# Design review: a helical minibinder against a UPF0235 protein

The starting design is a 91-residue minibinder that lays its second and third helices against UPF0235 protein SAMN05421760_101452, from Gammaproteobacteria. All structures and outcomes here are computed, not measured in an assay.

Target sequence: MSFYQWRGDVLTLSCHIQPKSSRNEIVGLYDDSVKIRITAPPVDGKANAHLIKILAKLFGVSKSAVTITSGESGRKKVVRIEDPGKLPELLNIERT

Starting design: SLSAAERRRIFDEARAEIDRIIAEGERELRRGTPESRRRIRELKDRIEAQERALNRLLLAVLRAGDEALRRDIHRFQRRIFEAYDRFADFQ

This is the structural model for those sequences.
Amino acid sequence: MSFYQWRGDVLTLSCHIQPKSSRNEIVGLYDDSVKIRITAPPVDGKANAHLIKILAKLFGVSKSAVTITSGESGRKKVVRIEDPGKLPELLNIERT
Amino acid sequence: SLSAAERRRIFDEARAEIDRIIAEGERELRRGTPESRRRIRELKDRIEAQERALNRLLLAVLRAGDEALRRDIHRFQRRIFEAYDRFADFQ
């Protein structure tokens, strides 16, 4: 299965989050997910807010354009990004 | 720009180095001493640096349209992620 899907100008990403890391970074693709390391602890509210901020910067949108739609209390998350201003080259996301 | 042969050589060298790090880490996991904890932290940091270098190669591979090497890198990344998680869980 693909780690991403487009619905119009909305990008949906499947993410695998590794908290309590030394830095924030996209690590690579892992099966049907993007593996992302974050420095935040695995406390749901803080980790989720931190992830939204990181993704907003990476995809060139405001934080309000990024929504965690599934997996709010786990490491496996589905994220919705409205009208991304840029796409990280490393992920090789193709626009349909 | 790098040739296909140069990209392959760089990948083979990175793979060999990462395999050595993984093997050392697995030995340290089996030992399980206080010194092993410190050593595994050092090996985690080395894996992170190698992951970043491998991602730089992956960018060149994507730009060149080198699909065979792209698939090989992605397959190898899975092995790296699994080993890293074992090291991180030990901490």

On binder helix 2, Glu51 and Arg52 form salt bridges with target Arg37 and Glu25, while Leu58, Leu59 and Leu62 gather around target Leu90. On helix 3, Phe81 covers the target's Val27–Tyr30 strand, flanked by salt bridges from Arg78 to target Asp31 and from Asp85 to target Lys35.

Each round modifies the incumbent, the best design so far. Residues belong to the binder unless marked as the target's.

## The strand face and the helices over it

Round 1 combines Leu62Arg, Phe76Ala and Phe81Ile. Leu62 rests on target Leu90 and Asn92, Phe76 has no stable target contact, and Phe81 covers the target strand and Lys35. All told, the variant is predicted to bind far more weakly. No reliable bound arrangement emerges. Removing two aromatic rings may cost both interface and internal packing, but the individual effects cannot be separated.

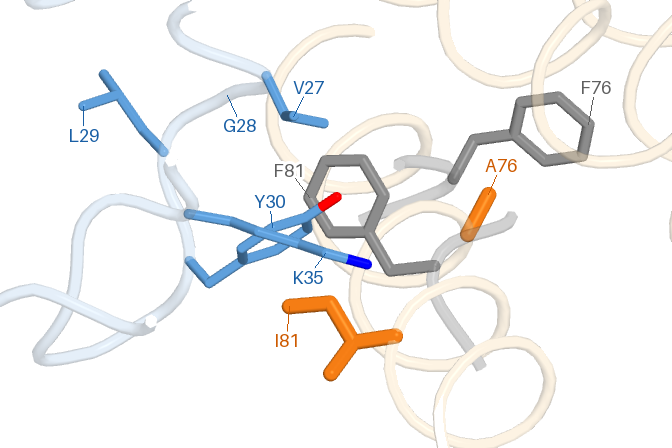
Phe81Ile and Phe76Ala, with old side chains gray, new ones orange, and target Val27–Tyr30 and Lys35 blue. In every panel, a dashed line is a polar contact in that particular model; some don't hold up in repeat predictions, and the text doesn't count them.

Round 2 tries Glu48Tyr, Glu51Pro and Phe81Leu. Glu48 hydrogen-bonds to target Ser22, Glu51 pairs with target Arg37, and Phe81 lies on the strand. Modelled binding is far weaker than the incumbent's. The binder cannot be placed with confidence; proline, which removes a charge here and tends to break helices, is one plausible cause.

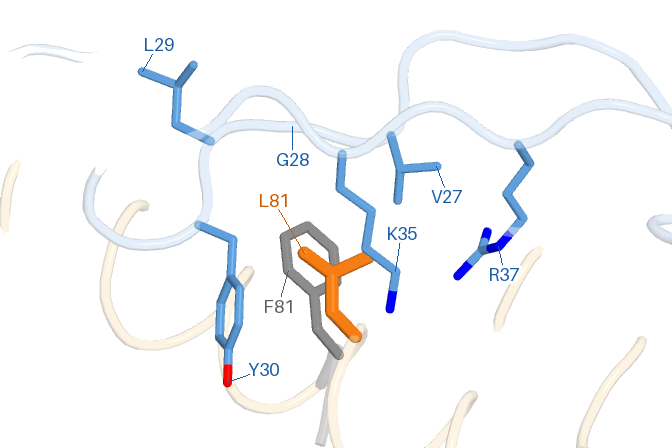
Phe81Leu laid onto the earlier design's pose, beside target Val27–Tyr30, Lys35 and Arg37.

Round 3 makes Ala23Glu on helix 1, where alanine has no lasting target contact. Predicted affinity improves, and the variant becomes the incumbent. Glu23 also stays off the target. Elsewhere, Glu82 gains a hydrogen bond to target Tyr30 and Tyr84 reaches target Ser21, while Arg52 loses its salt bridge and Leu62 loosens from target Leu90. The benefit is presumably indirect.

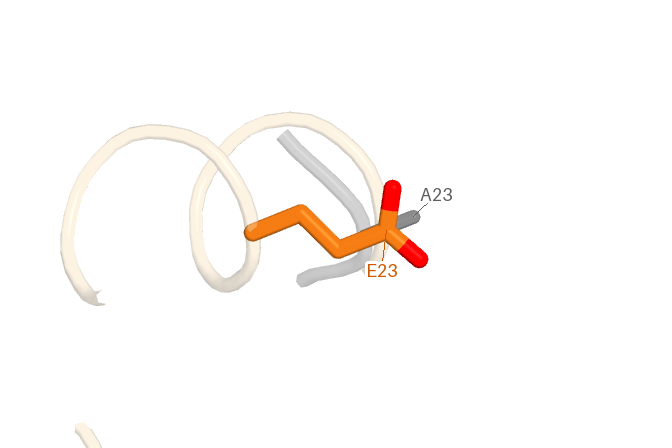
Ala23Glu, with no target residue near enough to be drawn.

Round 4 applies Phe81Ile alone. In the incumbent, the ring contacts target Val27, Gly28, Tyr30 and Lys35. The binding prediction favors the incumbent by a wide margin. Isoleucine keeps only target Tyr30 and Lys35, and the hydrogen bonds from Asn55 and Glu82 disappear. A short, branched side chain probably cannot span the strand as a flat ring does.

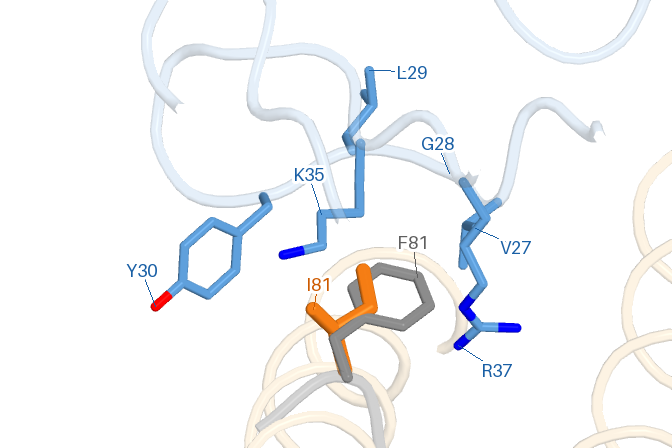
Phe81Ile against target Val27–Tyr30, Lys35 and Arg37.

## The Leu90 patch and the polar rim of the target

Round 5 brings together Glu48Ala, Leu62Arg and Gln77Lys. Glu48 bonds to target Ser22, Leu62 grazes target Glu89, Leu90 and Asn92, and Gln77 just reaches target Val27. The expected effect is much weaker binding. With no dependable pose, contacts cannot explain the result.

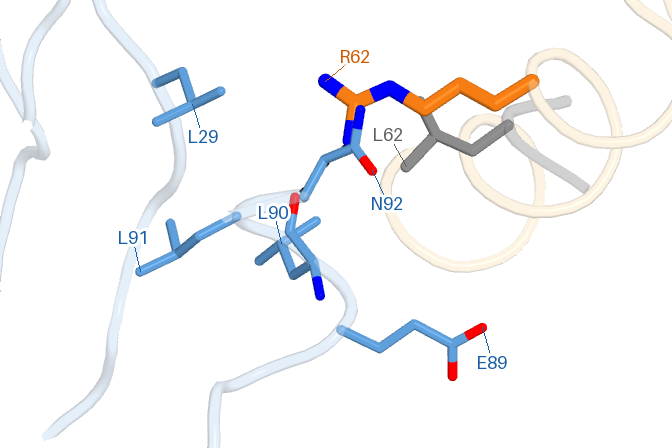
Leu62Arg near target Leu29 and Glu89–Asn92.

Round 6 tests Arg78Lys, where arginine lies against target Tyr30 and pairs with target Asp31. By the model's reckoning, the variant is a far weaker binder. Lysine retains both interactions, but Glu82 loses its bond to target Tyr30, and Asp85 and Ala88 stop packing against target Gln18. Charge alone seems insufficient; arginine's broad, planar tip may help seat helix 3.

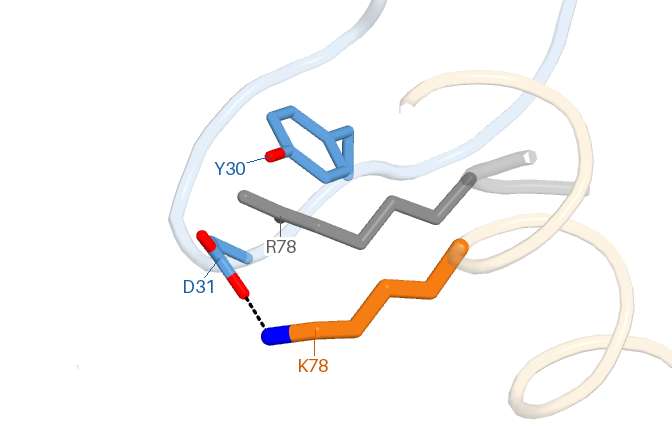
Arg78Lys beside target Tyr30 and Asp31.

Round 7 combines Lys44Phe, Leu59Gln and Ala88Pro. Lys44 brushes target Lys20 and Ser22, Leu59 leans on target Glu89 and Leu90, and Ala88 meets target Gln18. Overall, computed binding is far weaker. The pose is uncertain, and either a proline in helix 3 or the loss of leucine's nonpolar surface could contribute.

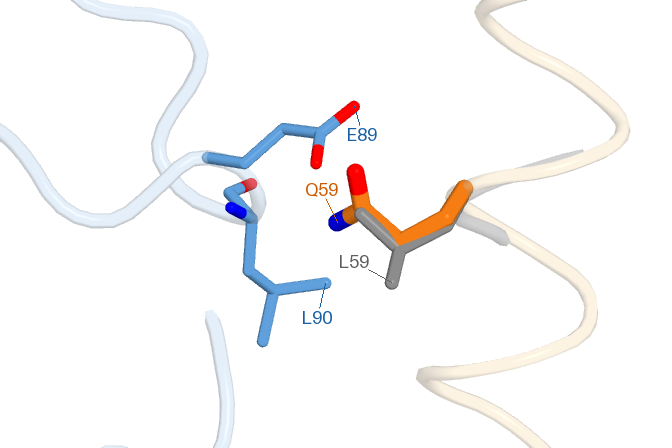
Leu59Gln laid onto the earlier design's pose, with target Glu89 and Leu90.

Round 8 isolates Leu62Arg, replacing a leucine in light contact with target Glu89, Leu90 and Asn92. The variant is predicted to bind less strongly than the incumbent. Arginine only skims target Leu90 and Asn92, while Leu58 loses its packing with target Leu90, as does Tyr84 with target Gln18. In this setting, the new charge apparently disturbs packing without finding a partner.

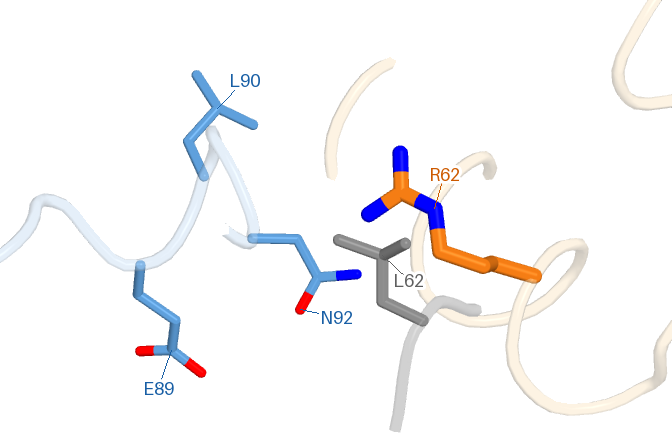
Leu62Arg with target Glu89, Leu90 and Asn92.

Round 9 makes Asp45Ala, Ala88Phe and Gln91Met. Asp45 hydrogen-bonds to target Ser22, Ala88 sits against target Gln18, and the terminal Gln91 grazes target Lys20. Predicted affinity declines sharply. None of the new side chains holds a target contact, so the added nonpolar bulk seems to offer nothing in return for the lost hydrogen bond.

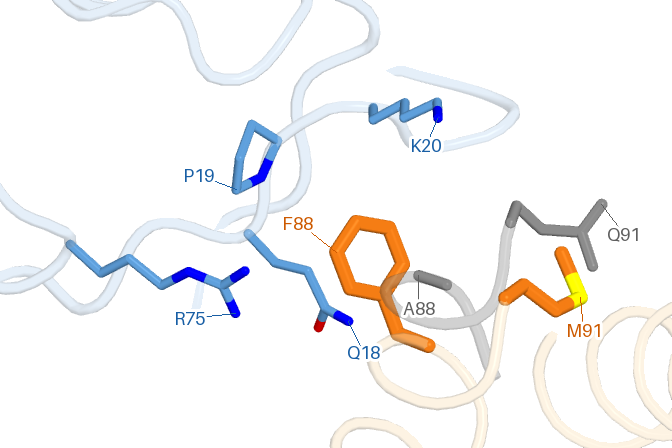
Ala88Phe and Gln91Met near target Gln18, Pro19, Lys20 and Arg75.

Round 10 tries Leu62Ile, again at the loose contact with target Glu89, Leu90 and Asn92. In modelled binding, the advantage goes to the incumbent. Isoleucine does settle against target Leu90 and Asn92, but Glu82, Tyr84 and Asp85 lose interactions with target Tyr30, Ser21 and Gln18, respectively. Closer packing here may come at the expense of helix 3.

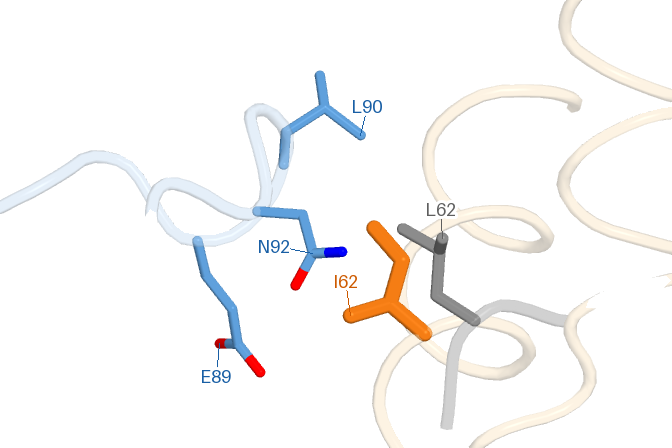
Leu62Ile with target Glu89, Leu90 and Asn92.

## Around target Gln18 and the adjoining loop

Round 11 combines Leu58Ala, Glu82Gln and Tyr84Leu. Leu58 touches target Leu90, Glu82 bonds to target Tyr30, and Tyr84 spans target Gln18, Ser21 and Arg37. Binding is expected to be about the same, and the incumbent stays. The binder shifts: Ala58 meets target Leu29, Gln82 disengages, and Leu84 keeps only target Gln18. New contacts from Glu48 and Glu51 may compensate.

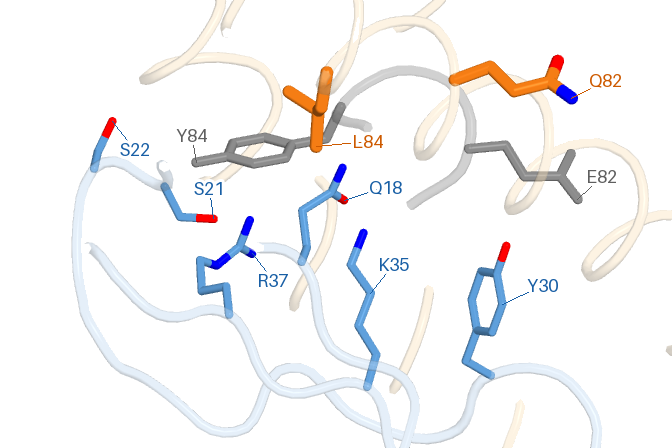
Tyr84Leu and Glu82Gln among target Gln18, Ser21, Ser22, Tyr30, Lys35 and Arg37.

Round 12 tests Ala88Met, where alanine's methyl group rests on target Gln18. The model rates the variant a weaker binder. Methionine makes only glancing contact with that residue, and Glu82, Tyr84 and Asp85 lose interactions. A small side chain probably lets this end of the helix lie closer.

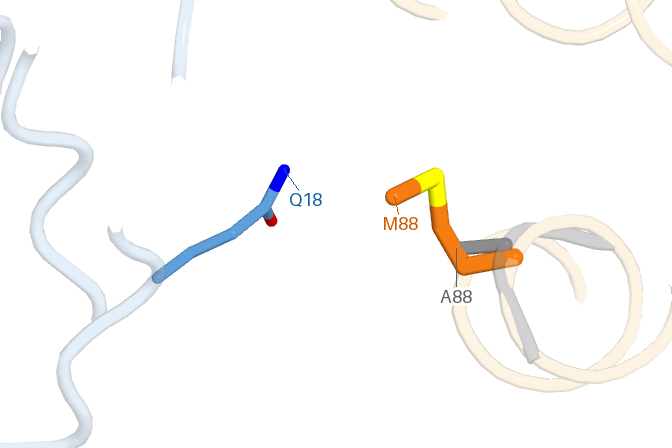
Ala88Met beside target Gln18, with the old binder laid onto the new pose.

Round 13 makes Glu48Gly. The glutamate bonds to target Ser22 but sits near the like charge of target Glu25. On balance, the variant is predicted to bind more weakly. Glycine scarcely reaches target Glu25 and Arg37, the pose shifts, and Asn55 loses its hold on target Val27 and Leu90. The missing side chain and a more flexible helix may outweigh any relief from repulsion.

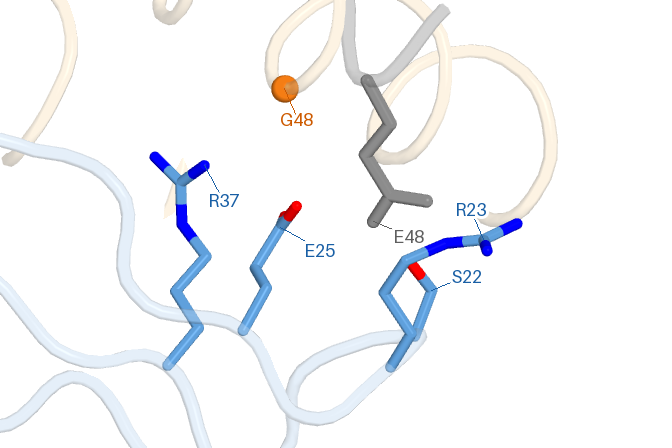
Glu48Gly near target Ser22, Arg23, Glu25 and Arg37.

Round 14 isolates Tyr84Leu, replacing the ring that lies on target Gln18, Ser21 and Arg37. Computed binding is about as strong as the incumbent's, and the substitution is not kept. Leucine retains target Gln18, and in a shifted pose Glu48 meets target Arg37 while Glu51 reaches target Val27 and Lys35. As in round 11, helix 2 seems to make up for the ring.

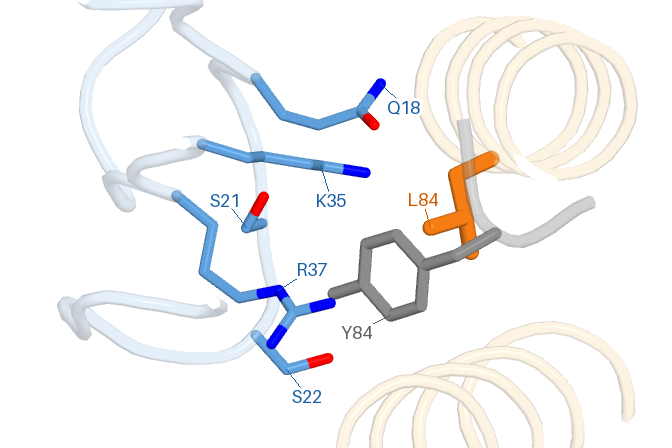
Tyr84Leu with target Gln18, Ser21, Ser22, Lys35 and Arg37.

Round 15 tries Arg52Trp, removing a positive charge close to target Arg23. Predicted affinity falls steeply. Tryptophan finds no stable partner, and the contacts leave the size of the drop unexplained. Arginine's ability to pair with target Glu25, seen in several other models, may matter.

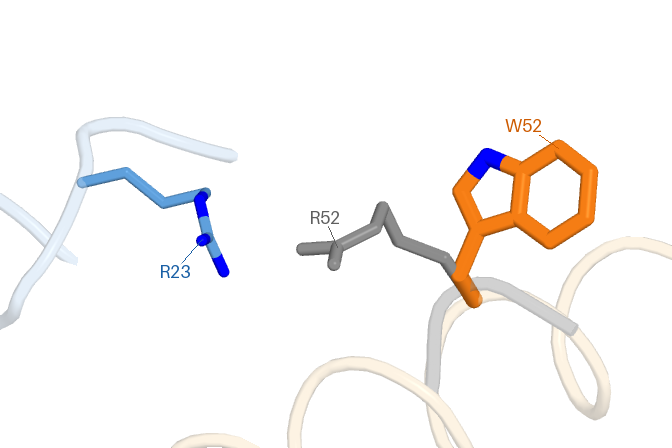
Arg52Trp near target Arg23.

## The target's exposed backbone and flanking charges

Round 16 combines Glu48Asp, Leu62Tyr and Phe81Tyr. Glu48 bonds to target Ser22, Leu62 skims the target's Leu90 patch, and Phe81 covers the strand. The binding prediction strongly favors the incumbent. Yet Asp48 pairs with target Arg37, and Tyr62 and Tyr81 hydrogen-bond to the backbone of target Leu90 and Val27, respectively. Lost packing at Leu58, Ala88 and target Gly28, or the cost of burying hydroxyl groups, may outweigh these bonds.

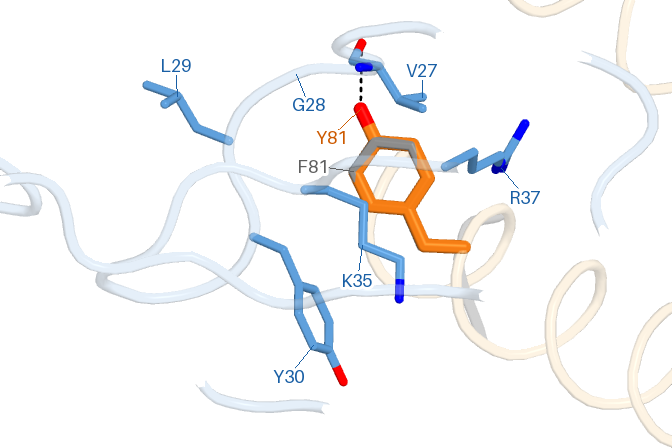
Phe81Tyr against target Val27–Tyr30, Lys35 and Arg37.

Round 17 makes Glu48Asp, Arg78Gln and Asp85Ala. Glu48 bonds to target Ser22, while Arg78 and Asp85 pair with target Asp31 and Lys35. The expected effect is far weaker binding. No trustworthy pose results, plausibly because both salt bridges flanking Phe81 are removed, although Glu48Asp may share the cost.

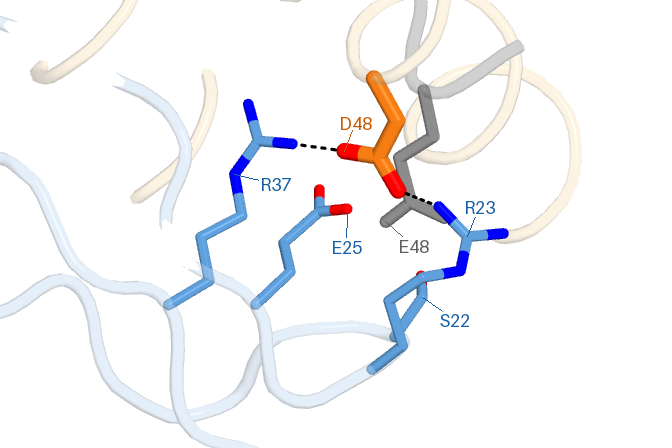
Glu48Asp near target Ser22, Arg23, Glu25 and Arg37.

Round 18 combines Gln50Leu, Leu62Arg and Gln77Lys. Gln50 has no persistent target contact, Leu62 skims the target's Leu90 patch, and Gln77 grazes target Val27. By the model's reckoning, the variant is a far stronger binder, and it becomes the incumbent. Arg62 hydrogen-bonds to the backbone of target Glu89 and Leu90 and lies against target Asn92. Lys77 bonds to the backbone of target Val27, while Leu50 stays off the target. Glu48 loses its bond to target Ser22, and Leu58 and Leu59 loosen from target Leu90.

Long, positive side chains suit exposed backbone carbonyls, which may explain the gain. However, Leu62Arg alone lowers predicted binding, and the same Arg62 and Lys77 fare far worse alongside Glu48Ala. Leu50 might steady the helices, but no single substitution can take the credit.

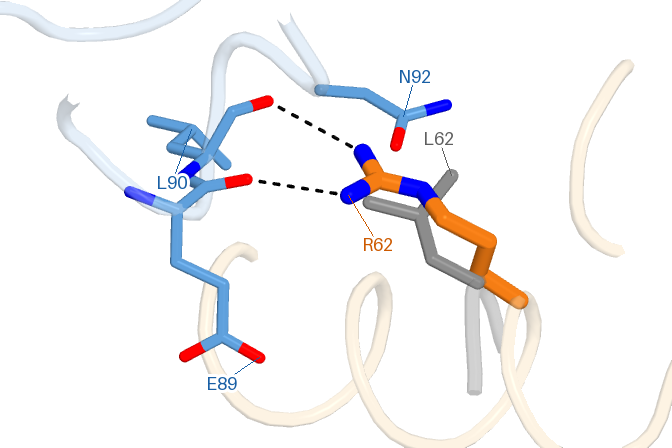
Leu62Arg beside target Glu89, Leu90 and Asn92.

## The interface as a whole

The best design carries Ala23Glu, Gln50Leu, Leu62Arg and Gln77Lys. Its interface is confidently modelled, and its predicted binding is far stronger than the starting design's.

Final design: SLSAAERRRIFDEARAEIDRIIEEGERELRRGTPESRRRIRELKDRIEALERALNRLLLAVRRAGDEALRRDIHRFKRRIFEAYDRFADFQ

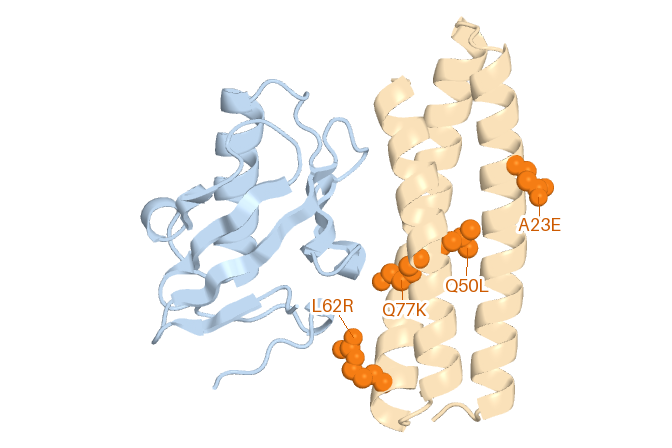
The final complex, with the target pale blue, the binder pale orange, and side chains that differ from the start as orange spheres.

The predictions favor phenylalanine at binder position 81, covering the target's Val27–Tyr30 strand, and arginine rather than lysine at 78, facing target Tyr30 and Asp31. They also favor Glu48 and Arg52 opposite target Arg23 and Glu25, and a small residue at 88 against target Gln18. Glu51 and Asp85 supply acidic partners for target Arg37 and Lys35, though neither is tested alone. Arg62 and Lys77 donate hydrogen bonds to the target backbone and are favored as a set with Leu50, on a scaffold carrying Glu23. Position 84 accepts tyrosine or leucine.

The predictions argue against isoleucine at 62 or 81, tryptophan at 52, glycine at 48 and added bulk at 88. On the less direct evidence of combined substitutions, they also disfavor prolines in the contacting helices and removal of the salt bridges on either side of Phe81.